The starting design is a 67-residue minibinder that lays four strands against a largely hydrophobic sheet on its target, a CorA family divalent cation transporter from Streptomyces xiaopingdaonensis.

Target sequence, possibly a single domain: MIEECTLYRAEGPAEHPQDAGEALRRARETADAFLWVALHEPTPEEFARATAGFGLHPLAVEDALRAHQRPKLEVYADALFLVLKPVAYEEGEVSTGELMAFVGDSFAVTVEHGARA

Starting binder: STVRALRLRIDGRSLYAIVVRGKKLRVLFADDNGNVELFEADNDDDDDDDEIIEKVRKLGKKFVKSQ

The predicted pose of the binder on its target:
């Protein structure tokens, strides 16, 4: 599911657009805007819909949807792809989550998998 | 604009900072606990790498305190 969709502007308040693809076009056109899309345990269909037109590298998308990756940082032509393995300790239980981020010059897409309190 | 990844240690916490430099300085922080937050600062085109890193560290302190 989409947990966050925020368009940051150099001037004026941030926006919360309903359509991430249109927001990305606006961010690229104005050159002073940046879009953050945060996804929590997205299905492949939800991910594809939220990131349509972002041009994300297919192999990184596969990793982000499959999960269970080792920590890594990869450089693609249009974006960085980062995998982190957060560790949480709550009520005597240790859990490992997974955070992935695609970061380009006008956007960030974060994908979270795993347990949260 | 440029995109860089930094690893930082702030107040005993390890975190990543993904720095996007454009008309604004935008930094996505992520820590080992799964916290993620984006911060902004003014970008001065004349800032060198040390000045950018110092701005990033200041934002990182805010990130850590906000958790």
């Amino acid at each position: 599911m989409i947990e966050e969709c925020t368009l940051y502007r150099a001037e004026g308040p941030a926006e919360h657009p309903q359509d991430a693809g249109e927001a990305l076009r606006r961010a690229r056109e104005t050159a002073d805007a940046f879009l953050w899309v945060a996804l929590h345990e997205p299905t492949p269909e939800e991910f594809a819909r939220a990131t349509a037109g972002f041009g994300l590298h297919p192999l990184a998308v596969e990793d982000a949807l499959r999960a269970h990756q080792r920590p890594k940082l990869e450089v693609y032509a249009d974006a960085l792809f980062l995998v982190l393995k957060p560790v949480a300790y709550e009520e005597g239980e240790v859990s490992t989550g997974e955070l992935m981020a695609f970061v380009g010059d006008s956007f960030a897409v974060t994908v979270e998998h795993g347990a949260r309190a | 604009s440029t995109v860089r990844a930094l690893r930082l240690r702030i107040d005993g916490r390890s975190l990543y900072a993904i720095v996007v430099r454009g008309k604004k300085l935008r930094v996505l922080f992520a820590d080992d606990n799964g916290n993620v937050e984006l911060f902004e600062a003014d970008n001065d085109d004349d800032d060198d790498d040390d000045e950018i890193i110092e701005k990033v560290r200041k934002l990182g302190k805010k990130f850590v305190k906000s958790q």

The binder's first two strands cover target L73, L80, L82, L84 and V103, while the other two meet target Y8, F34, W36 and L99. All structures and binding effects here are computed, and only experiments could confirm them. Each step modifies the baseline, the best design so far.

## Step 1: Positions 1 and 34

What would you expect S1→T + G34→Q to do to binding? It is predicted to weaken it.

Binder S1 only grazes target D105, and binder G34 brushes target P86, E112 and R116. Glutamine may crowd a spot that suits glycine, but the variant cannot be placed reliably, so the cause stays open.

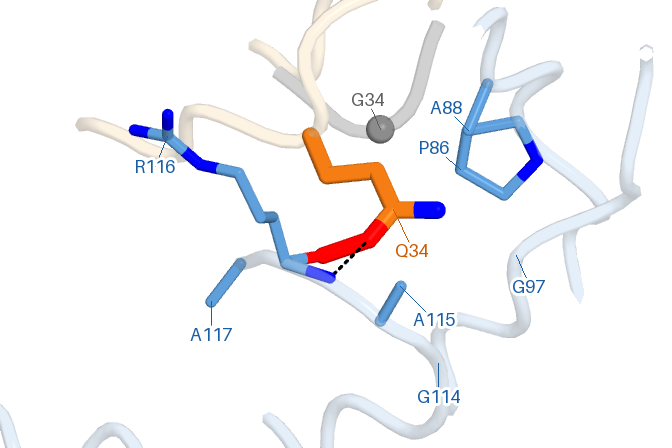
G34→Q near target P86 and R116, with the old residue gray, the new one orange and the target's blue. These views use one predicted model apiece and draw its polar contacts as dashes; a bond that most other predictions lack is treated as absent in the text.

## Step 2: Positions 22 and 26

We need a binder at least as good as the baseline. Does G22→R + R26→W clear that bar? Yes, and by a wide predicted margin.

Binder G22 has no lasting contact, whereas arginine in this loop hydrogen-bonds to target S106 and the backbone of R28 and D105, and forms a salt bridge with D105. On strand 3, W26 gives up a hydrogen bond to the target's D32 backbone but spreads over target Y8, A33 and F34, an inviting surface for a broad ring. Either replacement could drive the gain, and both are carried forward.

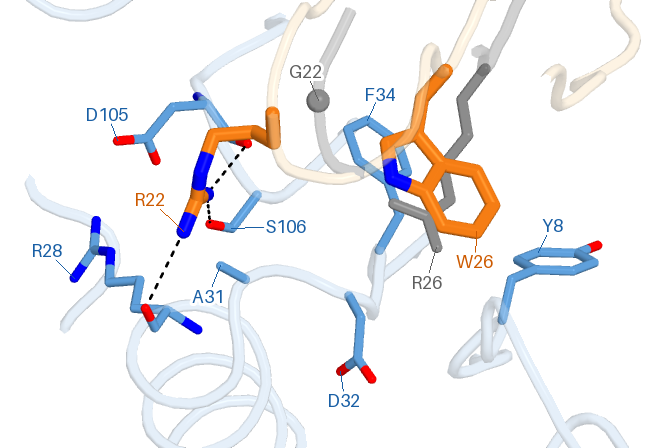
G22→R + R26→W with target Y8, R28, F34, D105 and S106.

## Step 3: Positions 24 and 40

With K24→V + E40→N, would the complex be more or less stable? More stable, as modelled.

In the binder's loop, valine keeps lysine's contact with target A10 and adds target D32. Binder position 40 stays at the fringe, and R22 and K23 lose some contacts, so the gain is not fully explained. Both replacements join the baseline.

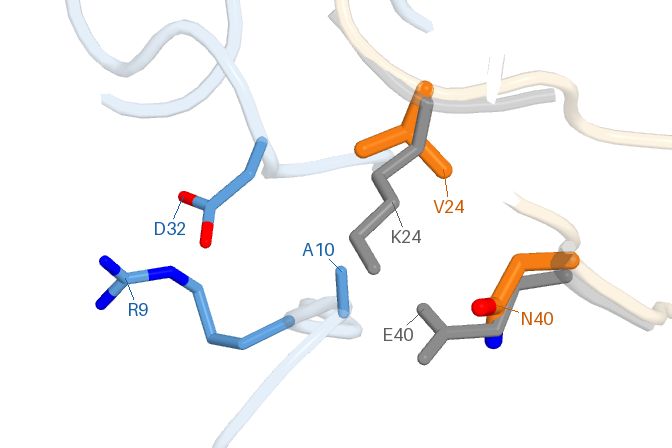
K24→V + E40→N beside target R9, A10 and D32.

## Step 4: Positions 28 and 37

True or false: L28→R + E37→L weakens binding. True, it is predicted to become far weaker.

Binder L28, on strand 3, rests against target W36, which binder E37 only skims. No dependable pose emerges, plausibly because arginine brings a charge into a hydrophobic contact.

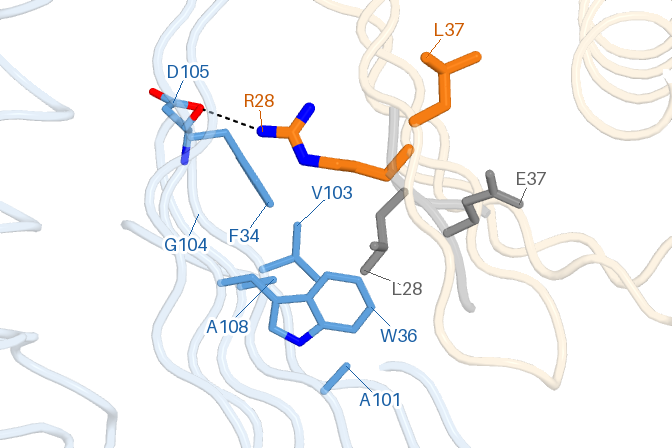
L28→R + E37→L near target F34, W36 and V103.

## Step 5: Positions 30 and 34

Will A30→W + G34→W let the binder engage more strongly? No, its computed binding is much weaker.

Binder A30 lightly touches target L84 and L99, as binder G34 does target P86. Two tryptophans probably need more room than these sites offer, though the variant's placement is uncertain.

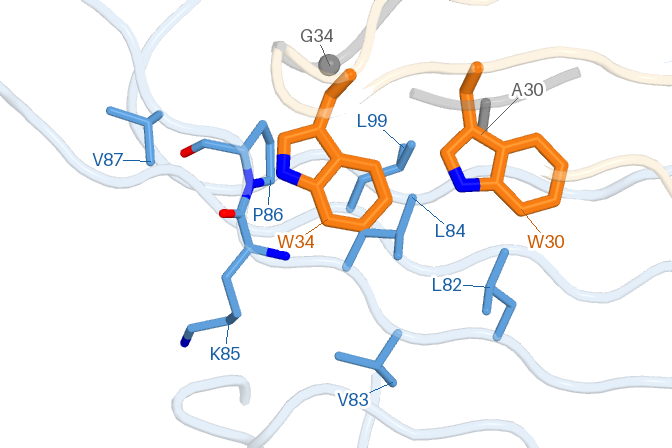
A30→W + G34→W, laid onto the baseline's pose, near target L84, P86 and L99.

## Step 6: Positions 3 and 5

What should V3→I + A5→L do to binding, if anything? Next to nothing, by prediction.

On strand 1, I3 covers target L80, V103 and G104 just as valine does. Binder L5 keeps target L73 and reaches L82, but binder Y16 loses that same leucine, suggesting an even trade. The baseline stays.

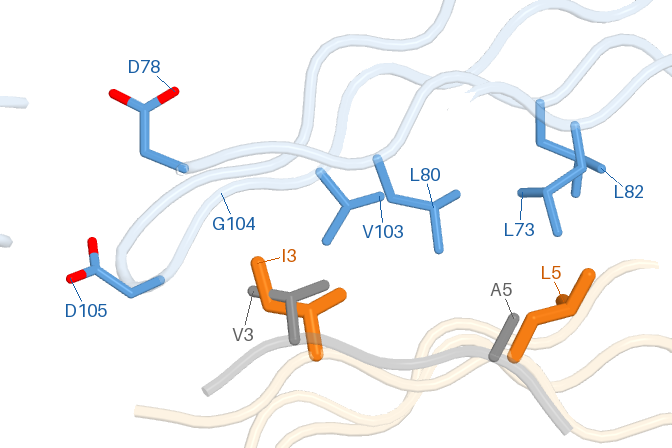
V3→I + A5→L against target L73, L80, L82 and V103.

## Step 7: Positions 3, 5 and 23

Does V3→Y + A5→I + K23→Q at least match the baseline? No, it is predicted to fall far short.

Binder Y3 gains hydrogen bonds to target D105 but leaves target V103. Binder I5 adds target L80 and L82, and Q23 keeps target A31. Meanwhile binder T2, Y16 and R22 all lose contacts, so the added bulk may unsettle the wider fit.

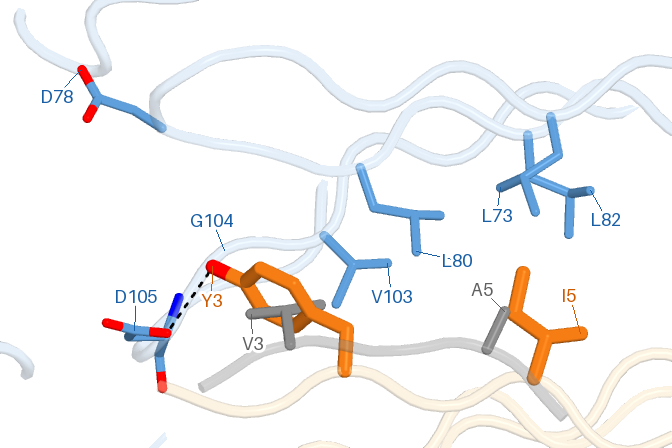
V3→Y + A5→I with target L73, L80, V103 and D105.

## Step 8: Positions 30, 36 and 49

Would A30→I + V36→R + D49→E make the complex more or less stable? The prediction is more stable.

On strand 3, I30 settles against target L84 and L99, which alanine hardly reaches. On strand 4, R36 keeps valine's contacts with target W36 and L99 and adds a salt bridge to target E112, though near the like charge of target R116. Binder position 49, in the helix, makes no steady contact, so the other two replacements are likelier contributors. All three are carried forward.

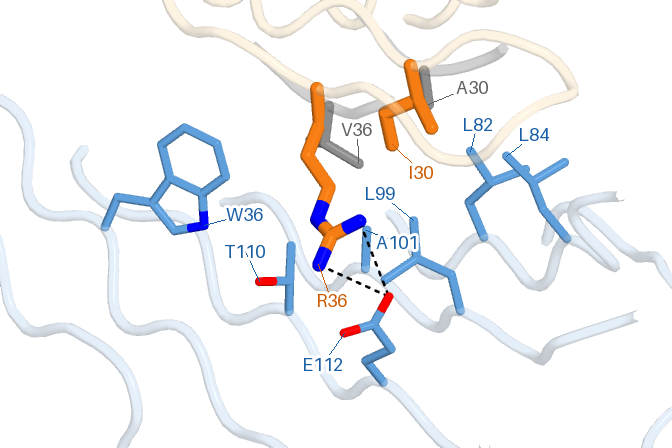
A30→I + V36→R with target W36, L84, L99 and E112.

## Step 9: Positions 28 and 37

True or false: L28→N + E37→D makes a weaker binder. True, and the computed loss is large.

Binder L28 again gives way to a polar residue, and again no reliable pose results. Losing leucine's contact with target W36 could explain both this and step 4, although binder position 37 changes each time too.

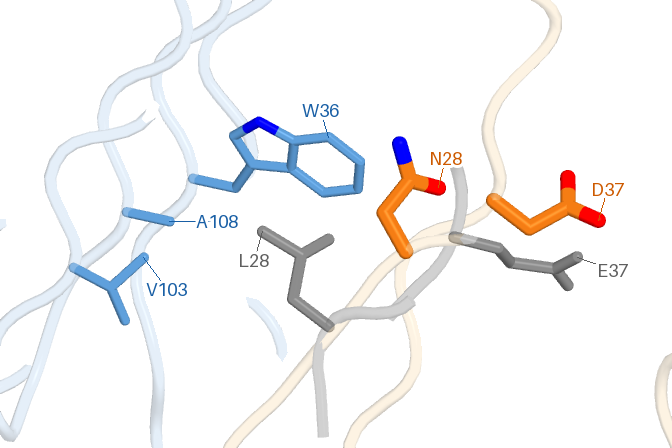
L28→N + E37→D, laid onto the baseline's pose, near target W36, V103 and A108.

## Step 10: Positions 32, 33 and 36

Will D32→M + N33→I + R36→W tighten the binder's hold? No, the modelled hold is far looser.

Binder loop residues D32 and N33 both hydrogen-bond to the backbone of target V87. Both bonds vanish, though M32 finds target L84. The new tryptophan meets target W36 and R116 but gives up L99 and the E112 salt bridge. Any of these losses may matter.

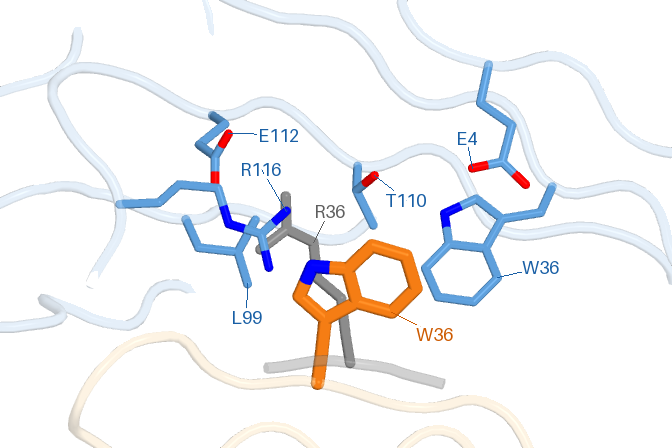
Binder R36→W among target W36, L99, E112 and R116.

## Step 11: The same three positions

What would you expect from D32→E + N33→H + R36→M? Predicted binding hardly moves.

Binder E32 and H33 preserve the bonds to target V87, and M36 lies against target W36, L99 and T110. The salt bridge thus appears dispensable when the packing and loop bonds survive. The baseline is unchanged.

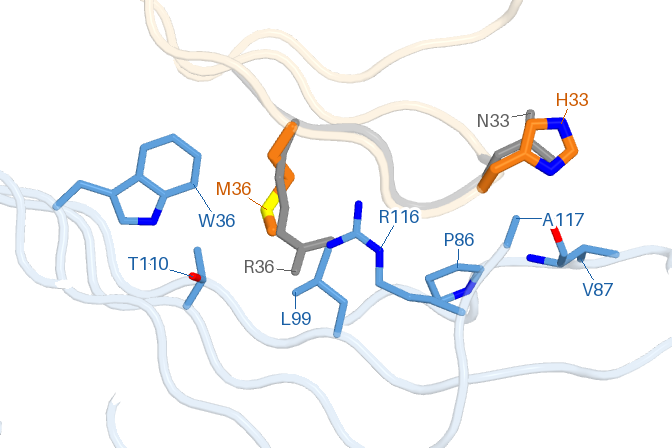
N33→H + R36→M with target W36, V87, L99 and T110.

## Step 12: Positions 22 and 30

Is R22→G + I30→A at least as good as the baseline? No, its computed binding falls far below it.

Glycine forfeits hydrogen bonds to target S106 and the backbone of A27 and R28, while alanine pulls back from target L84 and L99. Binder N33 also loses its bond to target V87. We cannot divide the cost between the two reversions.

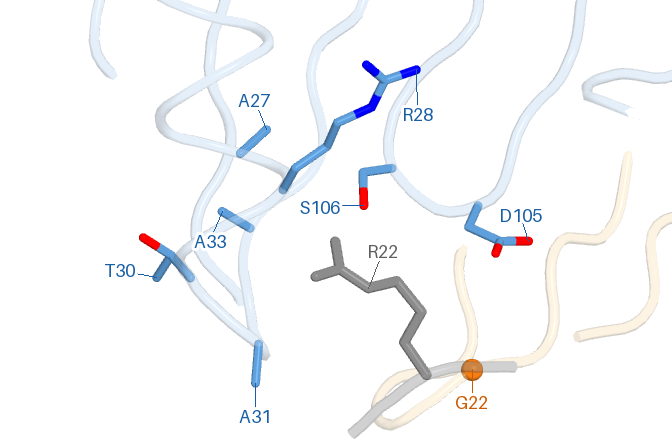
R22→G near target A27, R28, D105 and S106.

## Step 13: Positions 16 and 18

With Y16→W + I18→V, is the complex more or less stable? About equally stable, as modelled.

On strand 2, W16 covers target L82 and L84 as tyrosine does, while V18 keeps target V103 and lets go of L80. Similar hydrophobic coverage seems to suffice, and neither replacement is kept.

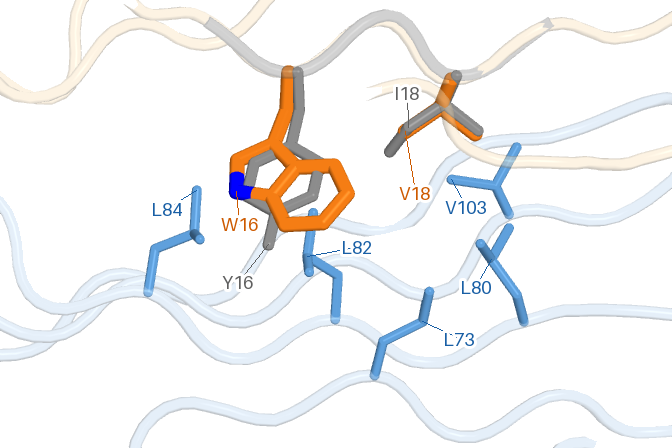
Y16→W + I18→V against target L80, L82, L84 and V103.

## Step 14: Positions 33 and 36

True or false: N33→Y + R36→M weakens the binder. False; predicted binding barely shifts.

Tyrosine trades a hydrogen bond for packing against target V87 and Y89. Methionine loses the salt bridge but touches target W36, L99, T110 and E112. New packing may offset the lost polar contacts, and the baseline stands.

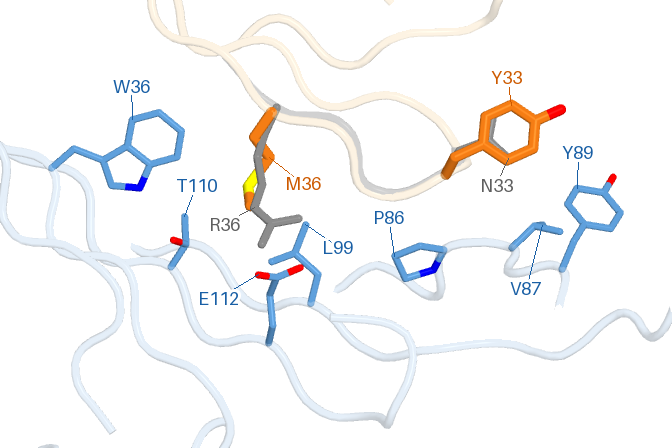
N33→Y + R36→M with target W36, V87, Y89 and L99.

## Step 15: Positions 30 and 33

Will I30→V + N33→Y engage the target more strongly? No, about as strongly, by prediction.

Binder V30 holds target L84 but not L99, and Y33 now merely skims the loop around target V87, without asparagine's hydrogen bond. The contacts do not explain why this costs so little. We keep the baseline.

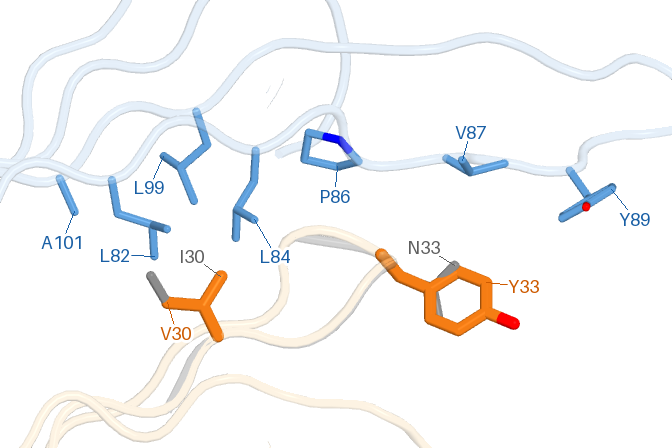
I30→V + N33→Y near target L84, V87 and L99.

## Step 16: Positions 22, 23 and 38

What might R22→Y + K23→F + L38→M do to binding? It is predicted to weaken it greatly.

In the baseline, binder R22 bonds to target A27, R28 and S106, K23 touches target A31, and L38 nestles among target Y8, F34 and W36. Losing arginine's bonds would fit step 12, but without a trustworthy pose no replacement can be singled out.

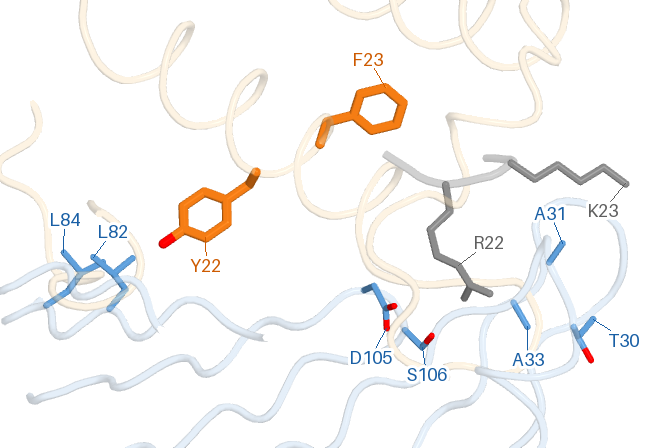
R22→Y + K23→F, laid onto the baseline's pose, near target A31, D105 and S106.

## Step 17: Positions 18 and 32

Does I18→D + D32→I measure up to the baseline? No, it misses by a wide predicted margin.

Binder I18 sits on target L80 and V103, poor company for a carboxylate. Binder D32 bonds to target V87 through its backbone, which isoleucine might distort. Both ideas are tentative, since the variant has no convincing placement.

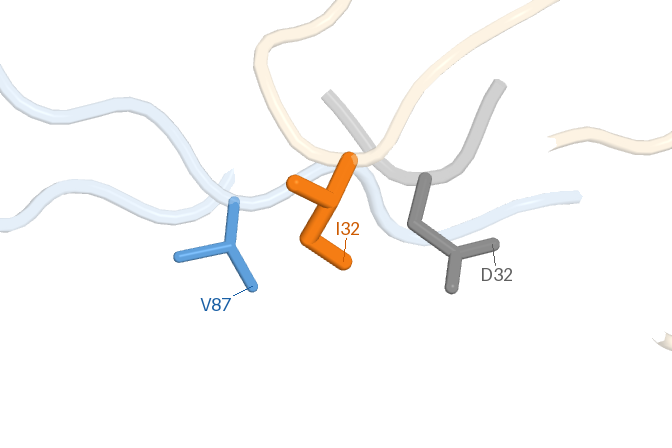
Binder D32→I, laid onto the baseline's pose, beside target V87.

## Step 18: Positions 18, 36 and 37

Would I18→E + R36→E + E37→Q leave the complex more or less stable? Much less stable, as computed.

Binder E18 retains only target V103, and E36 only target W36, which Q37 still just grazes. Binder N33 loses its bond to target V87. An acid on the hydrophobic patch and another near target E112 are both plausible causes.

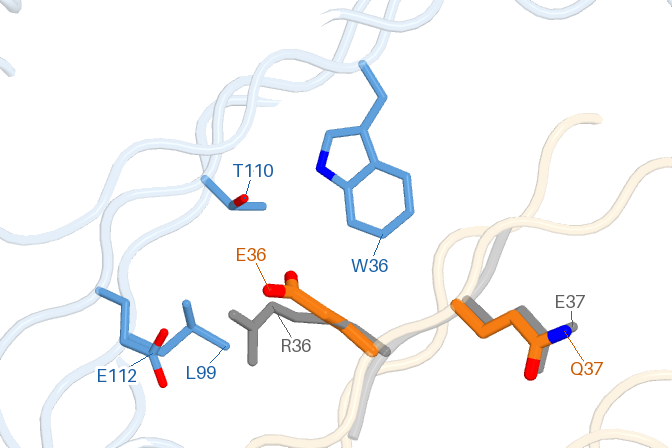
R36→E + E37→Q near target W36, L99 and E112.

## Step 19: Positions 18 and 36

True or false: I18→V + R36→M makes a weaker binder. False; modelled binding is about the same.

Valine keeps target V103, and methionine covers target W36, L99 and T110. Valine loses target L80 just as glutamate does, which suggests that charge matters more than that contact in step 18. The baseline stays.

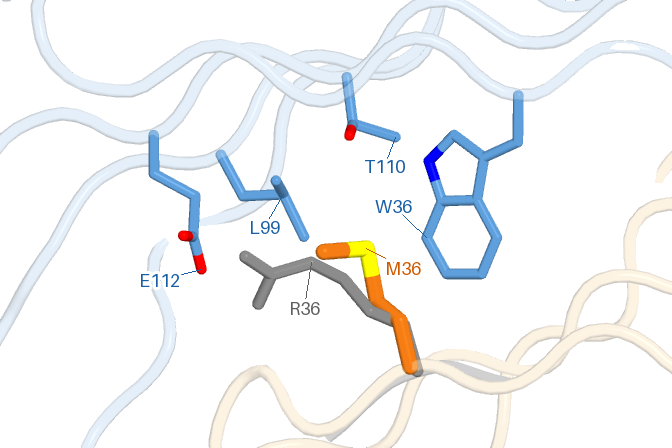
R36→M with target W36, L99, T110 and E112.

## What the target wants

The best design carries G22→R + K24→V + R26→W + A30→I + V36→R + E40→N + D49→E. It has a confidently modelled interface and is predicted to bind far better than the start.

Its sequence: STVRALRLRIDGRSLYAIVVRRKVLWVLFIDDNGNRELFNADNDDDDDEDEIIEKVRKLGKKFVKSQ

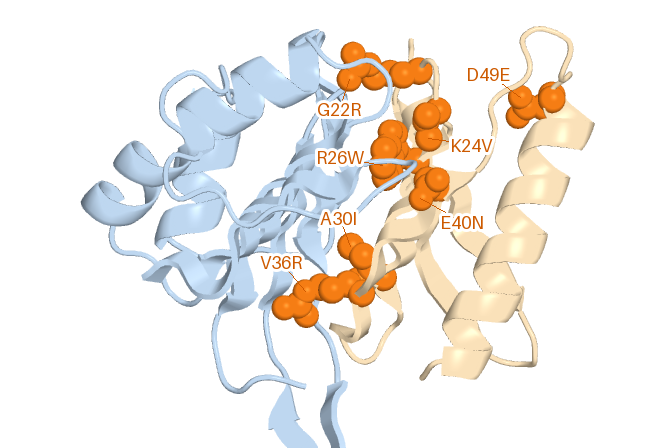
The final complex, with the target pale blue, the binder pale orange and the side chains that differ from the start as orange spheres.

The predictions favor a hydrophobic binder face fitted to the target's sheet, though replacements made in groups leave each residue's role an inference. That face has modest aliphatic side chains at 3 and 5, an aromatic at 16, and isoleucine or valine at 18 and 30. Binder W26, L28 and L38 cover the aromatic patch of target Y8, F34 and W36.

Around the rim, they favor arginine at binder position 22 for hydrogen bonds, valine at 24, and aspartate or glutamate at 32 with its backbone paired to target V87. Binder position 36 suits a long, flexible arginine or methionine spanning target W36 and L99, while 33 is more permissive.

They argue against acids at binder positions 18 and 36, polar residues at 28, giving up R22 or the backbone pairing at 32, and bulky rings at 3, 30, 34 or 36.